# Shaping a nanobody against a bacterial globin

The target was a globin domain-containing protein from Gammaproteobacteria. The binding site lay mostly on helices, where acidic side chains sat among glycines, alanines and other nonpolar residues.

Target sequence: MLSHDQEALIAATAPVVAEHLEAITRRFYPLMFERYPEVKVLFNEVHQQNGSQPRALAGAVLAYVQLRGNPARARAALDIVVSKHVSLNILPEHYPIVGECLMAAIGEVLGDALTPEIADAWGALYGELADLLIDLEDQRYREFECRPGGWRGARRFKIARTRQESAVIRSFVLEPDDGGPVAD

Starting nanobody: QVQLQESGGGLVQAGGSLRLSCAASGRTYGIFTVGWFRQAPGKEREFVATVSWASGETVYADFVKGRFTLSRDNAKNMVYLQMNSLKPEDTAVYYCGAKYNPLGVITPEWYSYWGQGTQVTVSS

In silico complex, binder last:
Amino acid sequence: MLSHDQEALIAATAPVVAEHLEAITRRFYPLMFERYPEVKVLFNEVHQQNGSQPRALAGAVLAYVQLRGNPARARAALDIVVSKHVSLNILPEHYPIVGECLMAAIGEVLGDALTPEIADAWGALYGELADLLIDLEDQRYREFECRPGGWRGARRFKIARTRQESAVIRSFVLEPDDGGPVAD
Amino acid sequence: QVQLQESGGGLVQAGGSLRLSCAASGRTYGIFTVGWFRQAPGKEREFVATVSWASGETVYADFVKGRFTLSRDNAKNMVYLQMNSLKPEDTAVYYCGAKYNPLGVITPEWYSYWGQGTQVTVSS
């Protein structure tokens, strides 16, 4: 939980972070891929899917500032994020990497305006959001794992069949390598 | 908020060894960096060793010269500083520091959370 002083610092600096959101996002991805190339496969598609709007992660953190005071609205807004993260097999160990690179990007863009106290406030805010997401994602992983034919983590599939549906569309039928059932 | 408590200080003869411990409690998730610093009487607090929570990388001050080793036990939220080949100039109060951001990892002014310190005294 953030201290009262940290909440005041967040409120005072959120407009500045919002003003520089695009610059922060543009710094974040190169930093992360350069320092942590092993996560590149998990995060490549985020930038591409938000290609003309480089606001994805930093924008989510900024939106959380407004949502954290209303747990029901926060959970509803985060549900889409949680679903996407589960589909990408996002794990708890990924959150410190993302947080480190996001804070470094904020520091590069804001320069001397980012004092130690402000940096800790935003770092603590990110940590609060990350903990909530980790908990929600773990619940989703457990729920799917418990279904008949469910699993946790990555599962190997093979292309069992392809079919040309039209001149420009091809279908791929996938089957699990282990031959087991596939949950709905 | 993270809370830190150091232990393991004491009096030791030159050439001896001590192992300092830092116990982290309270809000331990979200910590980016934990580090050891020291302060001798009349001097400023100075960097000794730090570890990045994300990468596990450690950084050591030049005066350490391989004499000190920082390690951590993730399951227990403990950070250790093994100090070997101790010299009288290592005499200081040793502090454990933590922060929720990855900036200024060797700079004491960038750490917001500190333990109470543990005295290390190295005699001739």
């Amino acid at each position: 939980m953030l201290s009262h002083d940290q909440e005041a610092l967040i409120a005072a600096t959120a407009p500045v972070v919002a003003e520089h959101l695009e610059a922060i996002t543009r710094r974040f991805y190169p930093l992360m891929f350069e320092r942590y190339p092993e996560v590149k496969v998990l995060f490549n598609e985020v930038h591409q899917q938000n290609g003309s709007q480089p606001r994805a992660l930093a924008g989510a953190v900024l939106a959380y500032v407004q949502l954290r005071g209303n747990p029901a609205r926060a959970r509803a807004a985060l549900d889409i994020v949680v679903s996407k993260h589960v589909s990408l097999n996002i794990l708890p160990e990924h959150y410190p990497i993302v947080g480190e690179c996001l804070m470094a990007a904020i520091g590069e863009v804001l320069g001397d305006a980012l004092t130690p106290e402000i940096a800790d406030a935003w770092g603590a805010l990110y940590g609060e959001l990350a903990d909530l997401l980790i908990d929600l994602e773990d619940q989703r992983y457990r729920e799917f794992e418990c279904r008949p034919g469910g699993w946790r983590g990555a599962r190997r599939f093979k292309i069992a069949r392809t079919r040309q549906e039209s001149a420009v569309i091809r279908s791929f039928v996938l089957e699990p390598d282990d031959g087991g059932p596939v949950a709905d | 908020q993270v809370q830190l408590q150091e232990s393991g200080g004491g009096l030791v003869q030159a050439g001896g060894s001590l192992r300092l411990s830092c116990a982290a409690s309270g809000r331990t998730y979200g910590i980016f960096t934990v580090g050891w610093f020291r302060q001798a009487p009349g001097k400023e607090r100075e960097f000794v060793a730090t570890v990045s929570w994300a990468s596990g990388e450690t950084v050591y001050a030049d005066f350490v010269k391989g004499r000190f080793t920082l390690s951590r036990d993730n399951a227990k939220n403990m950070v250790y500083l093994q100090m070997n080949s101790l010299k009288p100039e290592d005499t200081a109060v040793y502090y454990c520091g933590a922060k929720y951001n990855p900036l200024g990892v060797i700079t004491p002014e960038w750490y917001s959370y500190w333990g109470q310190g543990t005295q290390v005294t190295v005699s001739s």

Every structure and outcome here was computed, and none was measured. Numbering runs sequentially along each chain and follows no antibody scheme. Each candidate was made from the baseline, the best design up to that point.

## CDR2 and CDR3 along the acidic helices

The first candidate combined A54H, W110F and Y113E. The binder's Ala54 had rested on target Pro96 and Ile97, and its Trp110 on Thr115 and Pro116, while its Tyr113 hydrogen-bonded to Gln6. Together the swaps greatly weakened predicted binding. No reliable pose emerged, and no single swap could be blamed.

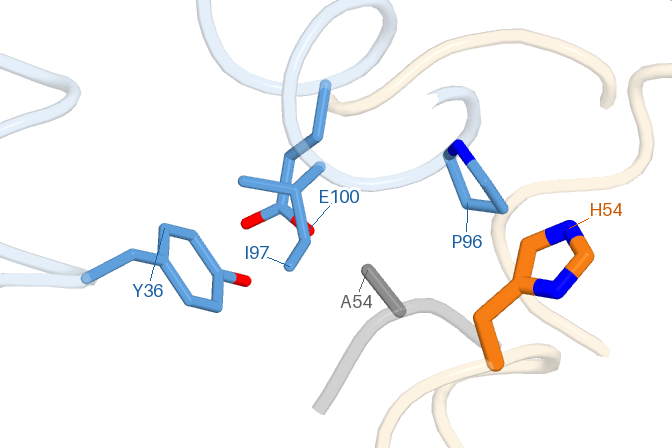
A54H laid onto the earlier pose near target Pro96 and Ile97, with the old side chain gray, the new one orange and target residues blue. Each close-up shows one of several predicted models, with close polar atoms joined by dashes; only those that persist from model to model count as bonds in the text.

Y100R replaced a CDR3 tyrosine that lay against target Asp120, Gly123 and Ala124 and hydrogen-bonded to Asp120 through its backbone. Under this swap, predicted affinity moved upward, and the candidate became the baseline. Arginine kept those contacts. Elsewhere, the binder's Phe32 reached target Tyr126, while its Gln1 and Arg27 let go of Gln6 and Ala124. A positive charge near Asp120 may have helped, although no salt bridge appeared in this model.

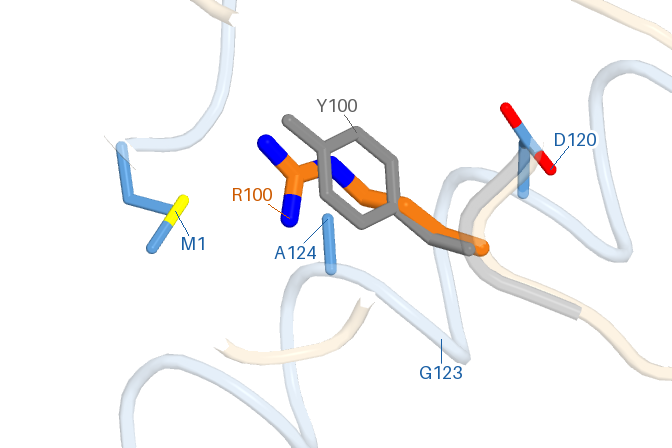
Y100R beside target Asp120, Gly123 and Ala124.

P102D changed a CDR3 proline nestled against target Glu100 and Met103. If I had to sum up the prediction briefly, it'd be much worse. The binder could not be placed with confidence, perhaps because aspartate repelled Glu100 and removed the ring that stiffened the loop.

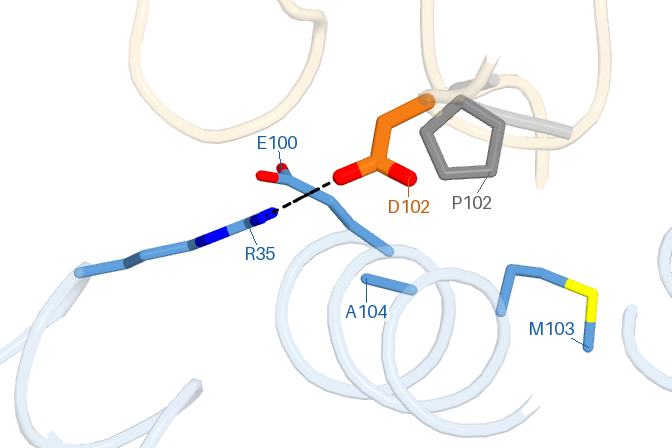
P102D near target Glu100, Met103 and Ala104.

Next came R100N, W110M and S112Y. The binder's Arg100 and Ser112 had both hydrogen-bonded to target Asp120, and its Trp110 had covered Thr115 and Pro116. Seemingly, this candidate's modelled affinity was far below the baseline's. It had no dependable pose. Disturbing two partners of Asp120 was a plausible cause, but so was losing the tryptophan.

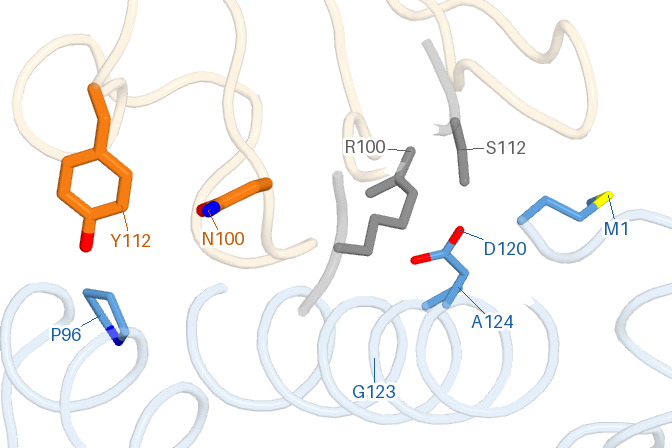
R100N and S112Y around target Asp120, Gly123 and Ala124.

S52H altered a CDR2 serine that hydrogen-bonded to target Glu100. The variant lost a great deal of predicted affinity, and its position on the target became uncertain. A histidine ring was probably too bulky to stand in for the small hydroxyl.

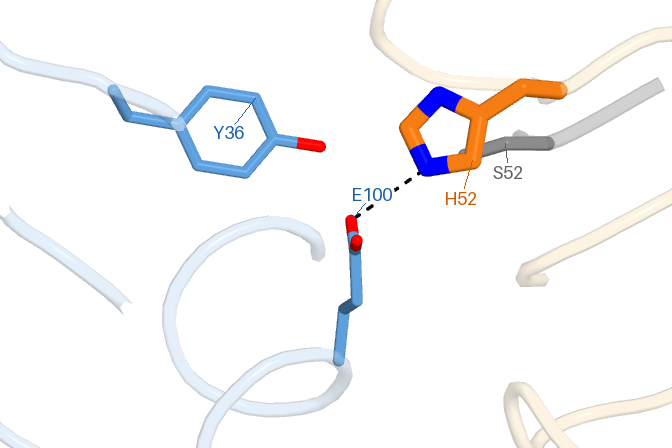
S52H beside target Tyr36 and Glu100.

## CDR3 around the target's Met103 and Asp120

P102S returned to the proline resting on target Glu100 and Met103. The swap weakened predicted binding. Serine traded that packing for a hydrogen bond to the Glu100 backbone, and the binder's Asn101 lost a hydrogen bond to target Asp120. Together with the aspartate result, this suggested that proline's rigid, nonpolar ring was worth more here than a polar group.

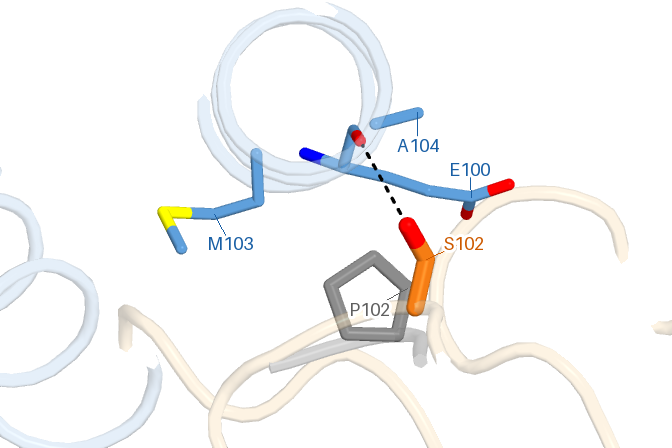
P102S with target Glu100, Met103 and Ala104.

L103F enlarged a binder leucine that only grazed target Met103, Ala104, Gly107, Leu114 and Ala119. Under this swap, computed affinity hardly moved, and the baseline stayed. Phenylalanine settled against that whole patch and the binder's Trp110 reached target Leu114, but its Phe32 left target Tyr126. The gains and the loss may have cancelled.

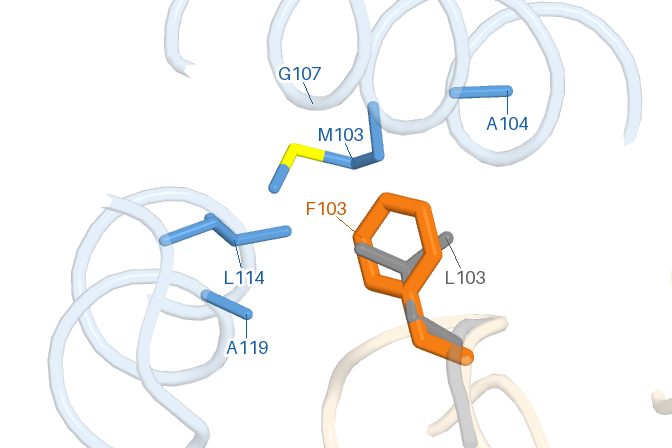
L103F among target Met103, Ala104, Gly107, Leu114 and Ala119.

K99R exchanged a CDR3 lysine that made only glancing contact with target Asp120. My short verdict on the prediction would be far worse. No trustworthy pose remained, even though the charge was preserved. The contacts did not explain this result.

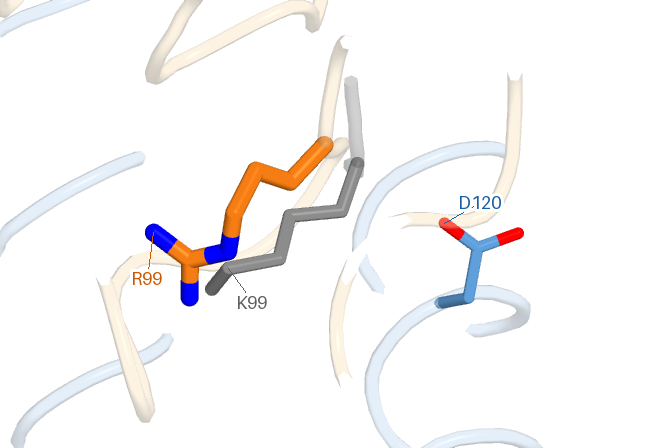
K99R next to target Asp120.

L103Y put tyrosine in place of the leucine that skimmed the nonpolar patch around target Gly107. Predicted affinity appeared lower than the baseline's. Tyrosine touched target Gly107 and Leu114 and hydrogen-bonded to the backbones of Met103 and Ala104. The binder's Arg27 gained a salt bridge to target Asp131, but its Phe32 lost Tyr126 and its Pro102 lost Glu100. Since phenylalanine was tolerated, accommodating the hydroxyl was the likely cost.

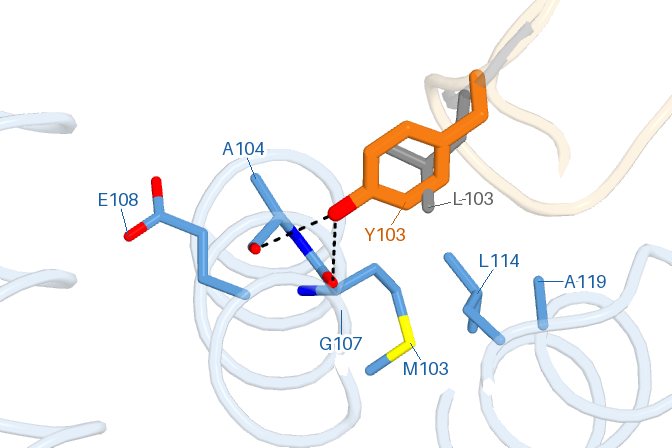
L103Y with target Met103, Ala104, Gly107 and Leu114.

## The loops facing the target's Tyr36, Asp120 and Asp131

Y29R, S55N and G104D changed all three loops. The binder's Tyr29 had leaned on target Asp131 and its Ser55 on Tyr36, while its Gly104 had no steady partner. The variant gained predicted affinity, and all three swaps entered the baseline. Arg29 formed a salt bridge with target Asp131 and stretched along Gly127, Ala130 and Ile134. Asn55 added a hydrogen bond to target Tyr36, and Asp104 still had no lasting contact. Either new polar interaction could have helped, but this candidate did not separate the swaps.

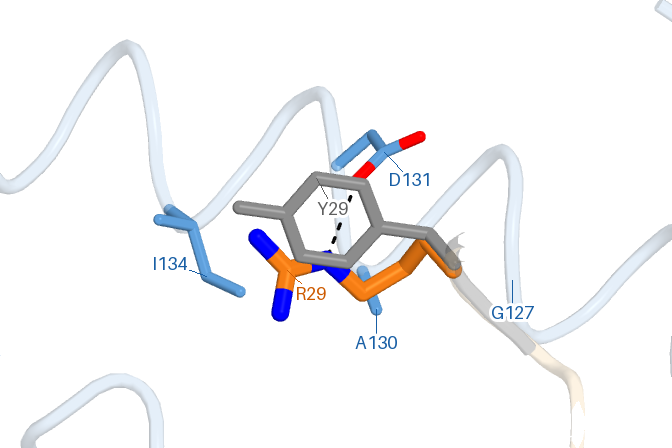
Y29R beside target Gly127, Ala130, Asp131 and Ile134.

R29S, R100W and P102L replaced the binder residues lying against target Asp131, Asp120 and Glu100, respectively. The combination sharply weakened modelled binding and left no convincing pose. Removing two positive charges from opposite an acidic surface probably hurt, though losing the proline could have mattered too.

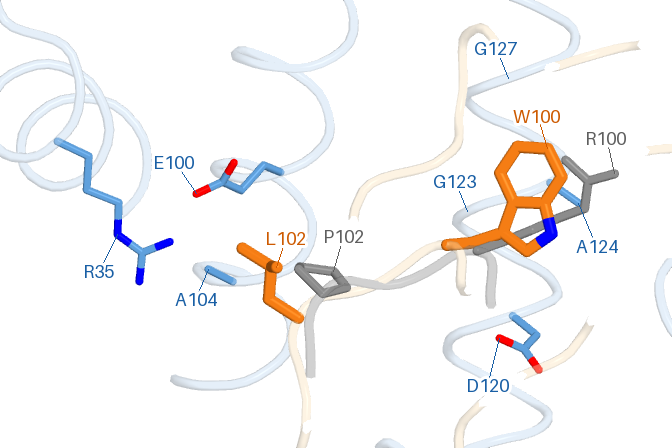
R100W and P102L near target Glu100, Ala104, Asp120 and Ala124.

N101S shortened a CDR3 asparagine that touched target Ala119 and hydrogen-bonded to Asp120. With this swap, predicted affinity moved upward, giving a new baseline. Serine itself merely brushed target Met103 and Ala119. However, the binder's Arg100 exchanged its backbone hydrogen bond for a salt bridge with target Asp120, its Ser112 settled against that aspartate, and its Pro102 reached Ala104. The smaller residue seemed to let its neighbours fit better.

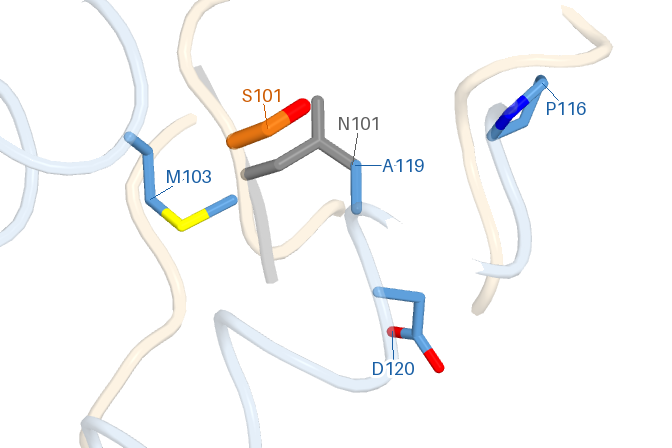
N101S with target Met103, Ala119 and Asp120.

## CDR1 and its neighbouring loops

F32P, S101T and Y113N came together. The binder's Phe32 had spanned target Pro96, Gly99, Glu100, Met103 and Tyr126, its Ser101 had skimmed Met103 and Ala119, and its Tyr113 had hydrogen-bonded to Asp120. Summed up, the prediction was much worse. Pro32 retained only target Glu100, Thr101 pressed on Met103, and Asn113 scarcely reached Asp120. Altered loop shape or the lost hydrogen bond might have been responsible.

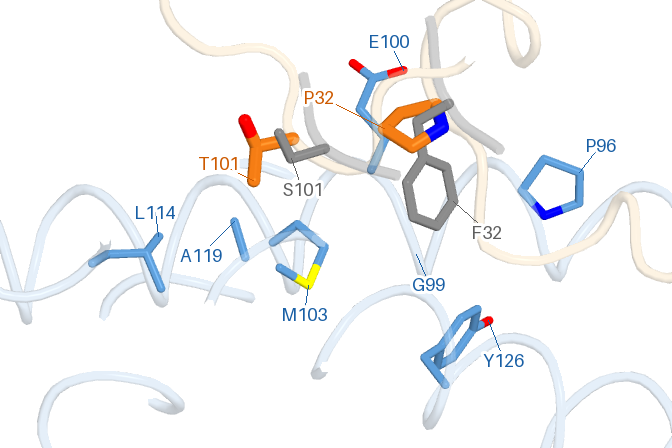
F32P and S101T around target Glu100, Met103, Ala119 and Tyr126.

Another candidate carried G30N, A54Y and R100Y. The binder's Gly30 had grazed target Gly123 and Gly127, its Ala54 had sat among Tyr36, Pro96, Ile97 and Glu100, and its Arg100 had paired with Asp120. Computed affinity was seemingly far lower than the baseline's. Asn30 met target Gly127, Tyr54 kept only Pro96, and Tyr100 had a backbone hydrogen bond in place of the salt bridge. The lost charge likely contributed, given the earlier Y100R result, and crowding at binder position 54 may have as well.

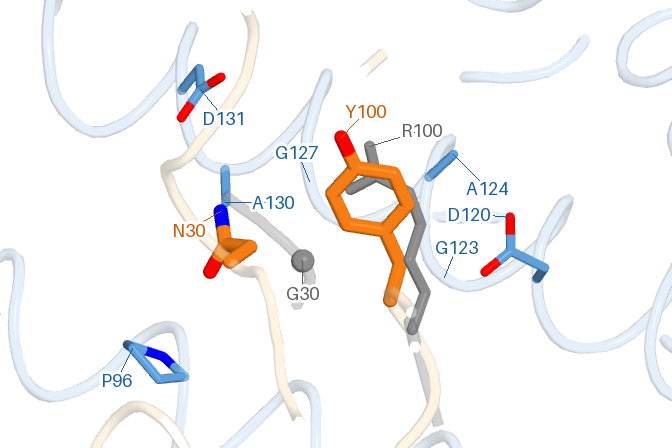
R100Y and G30N along target Asp120, Gly123, Ala124 and Gly127.

R29Y restored the original tyrosine where arginine had bridged to target Asp131 and lain along Gly127, Ala130 and Ile134. The variant lost a large amount of predicted affinity. Tyrosine touched only Asp131 and Ile134, with no salt bridge. This single swap isolated the value of Arg29, which probably came from both its charge and its reach.

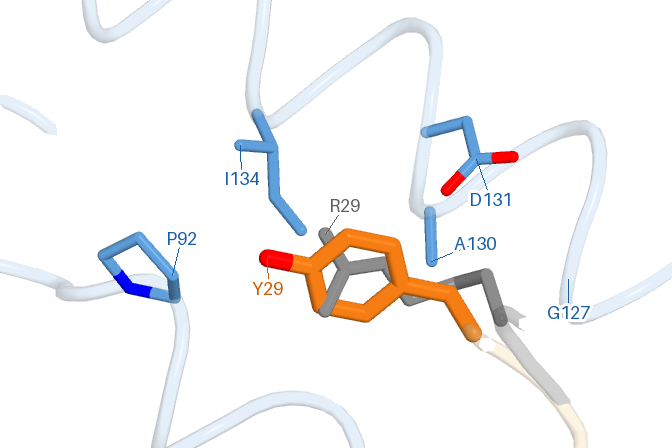
R29Y beside target Gly127, Ala130, Asp131 and Ile134.

F32V removed the CDR1 ring that covered target Pro96, Gly99, Glu100, Met103 and Tyr126. The swap left predicted binding essentially unchanged and was not carried forward. Valine touched only target Glu100, which the binder's Ala54 no longer reached. The ring's broad contact apparently contributed less than its size suggested.

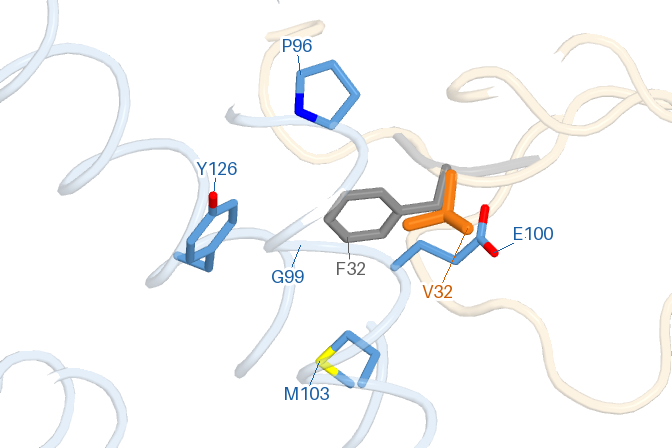
F32V among target Pro96, Glu100, Met103 and Tyr126.

S101G removed the CDR3 side chain that lightly touched target Met103 and Ala119. Under this swap, predicted affinity moved downward. Glycine made similarly faint contact and the binder's Leu103 found new partners, but its Ser52 and Asn55 lost their hydrogen bonds to target Glu100 and Tyr36. A more flexible CDR3 may have shifted and unsettled CDR2.

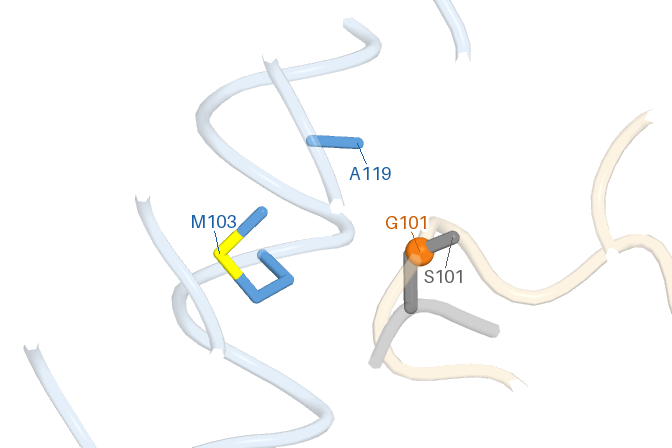
S101G near target Met103 and Ala119.

## The whole interface

The best design carried Y29R, S55N, Y100R, N101S and G104D. It was predicted to bind far better than the starting nanobody, with a confidently modelled interface.

Final sequence: QVQLQESGGGLVQAGGSLRLSCAASGRTRGIFTVGWFRQAPGKEREFVATVSWANGETVYADFVKGRFTLSRDNAKNMVYLQMNSLKPEDTAVYYCGAKRSPLDVITPEWYSYWGQGTQVTVSS

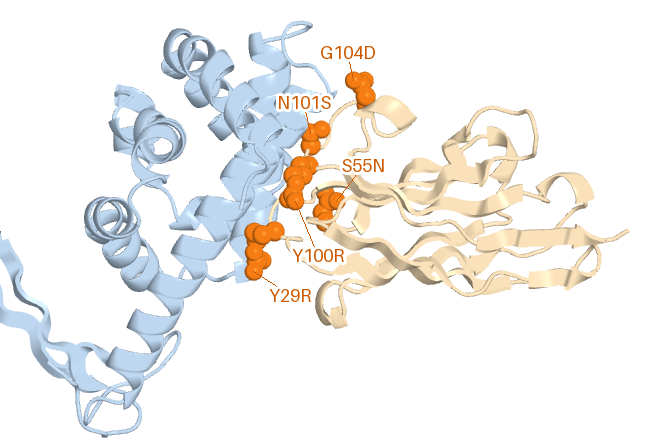
The final complex, with the target pale blue, the binder pale orange and side chains that differ from the start as orange spheres.

Against this target, the predictions favored arginines at binder positions 29 and 100, paired with target Asp131 and Asp120 and lying over the small helix residues nearby. In CDR3, they preferred proline at 102 against target Met103, and serine at 101 over both larger asparagine and more flexible glycine. In CDR2, they favored a small hydrogen-bond donor at 52 facing target Glu100. The binder's Ala54, Asn55, Trp110 and Tyr113 also lined the interface, but were changed only in groups, so their individual worth remained uncertain.

The predictions argued against polar replacements for the binder's Pro102, histidine at 52, tyrosine at 103 and even the conservative K99R. Valine at 32 and phenylalanine at 103 were tolerated without benefit. Overall, matching the target's acidic side chains and preserving loop shape appeared to matter more than adding nonpolar contact.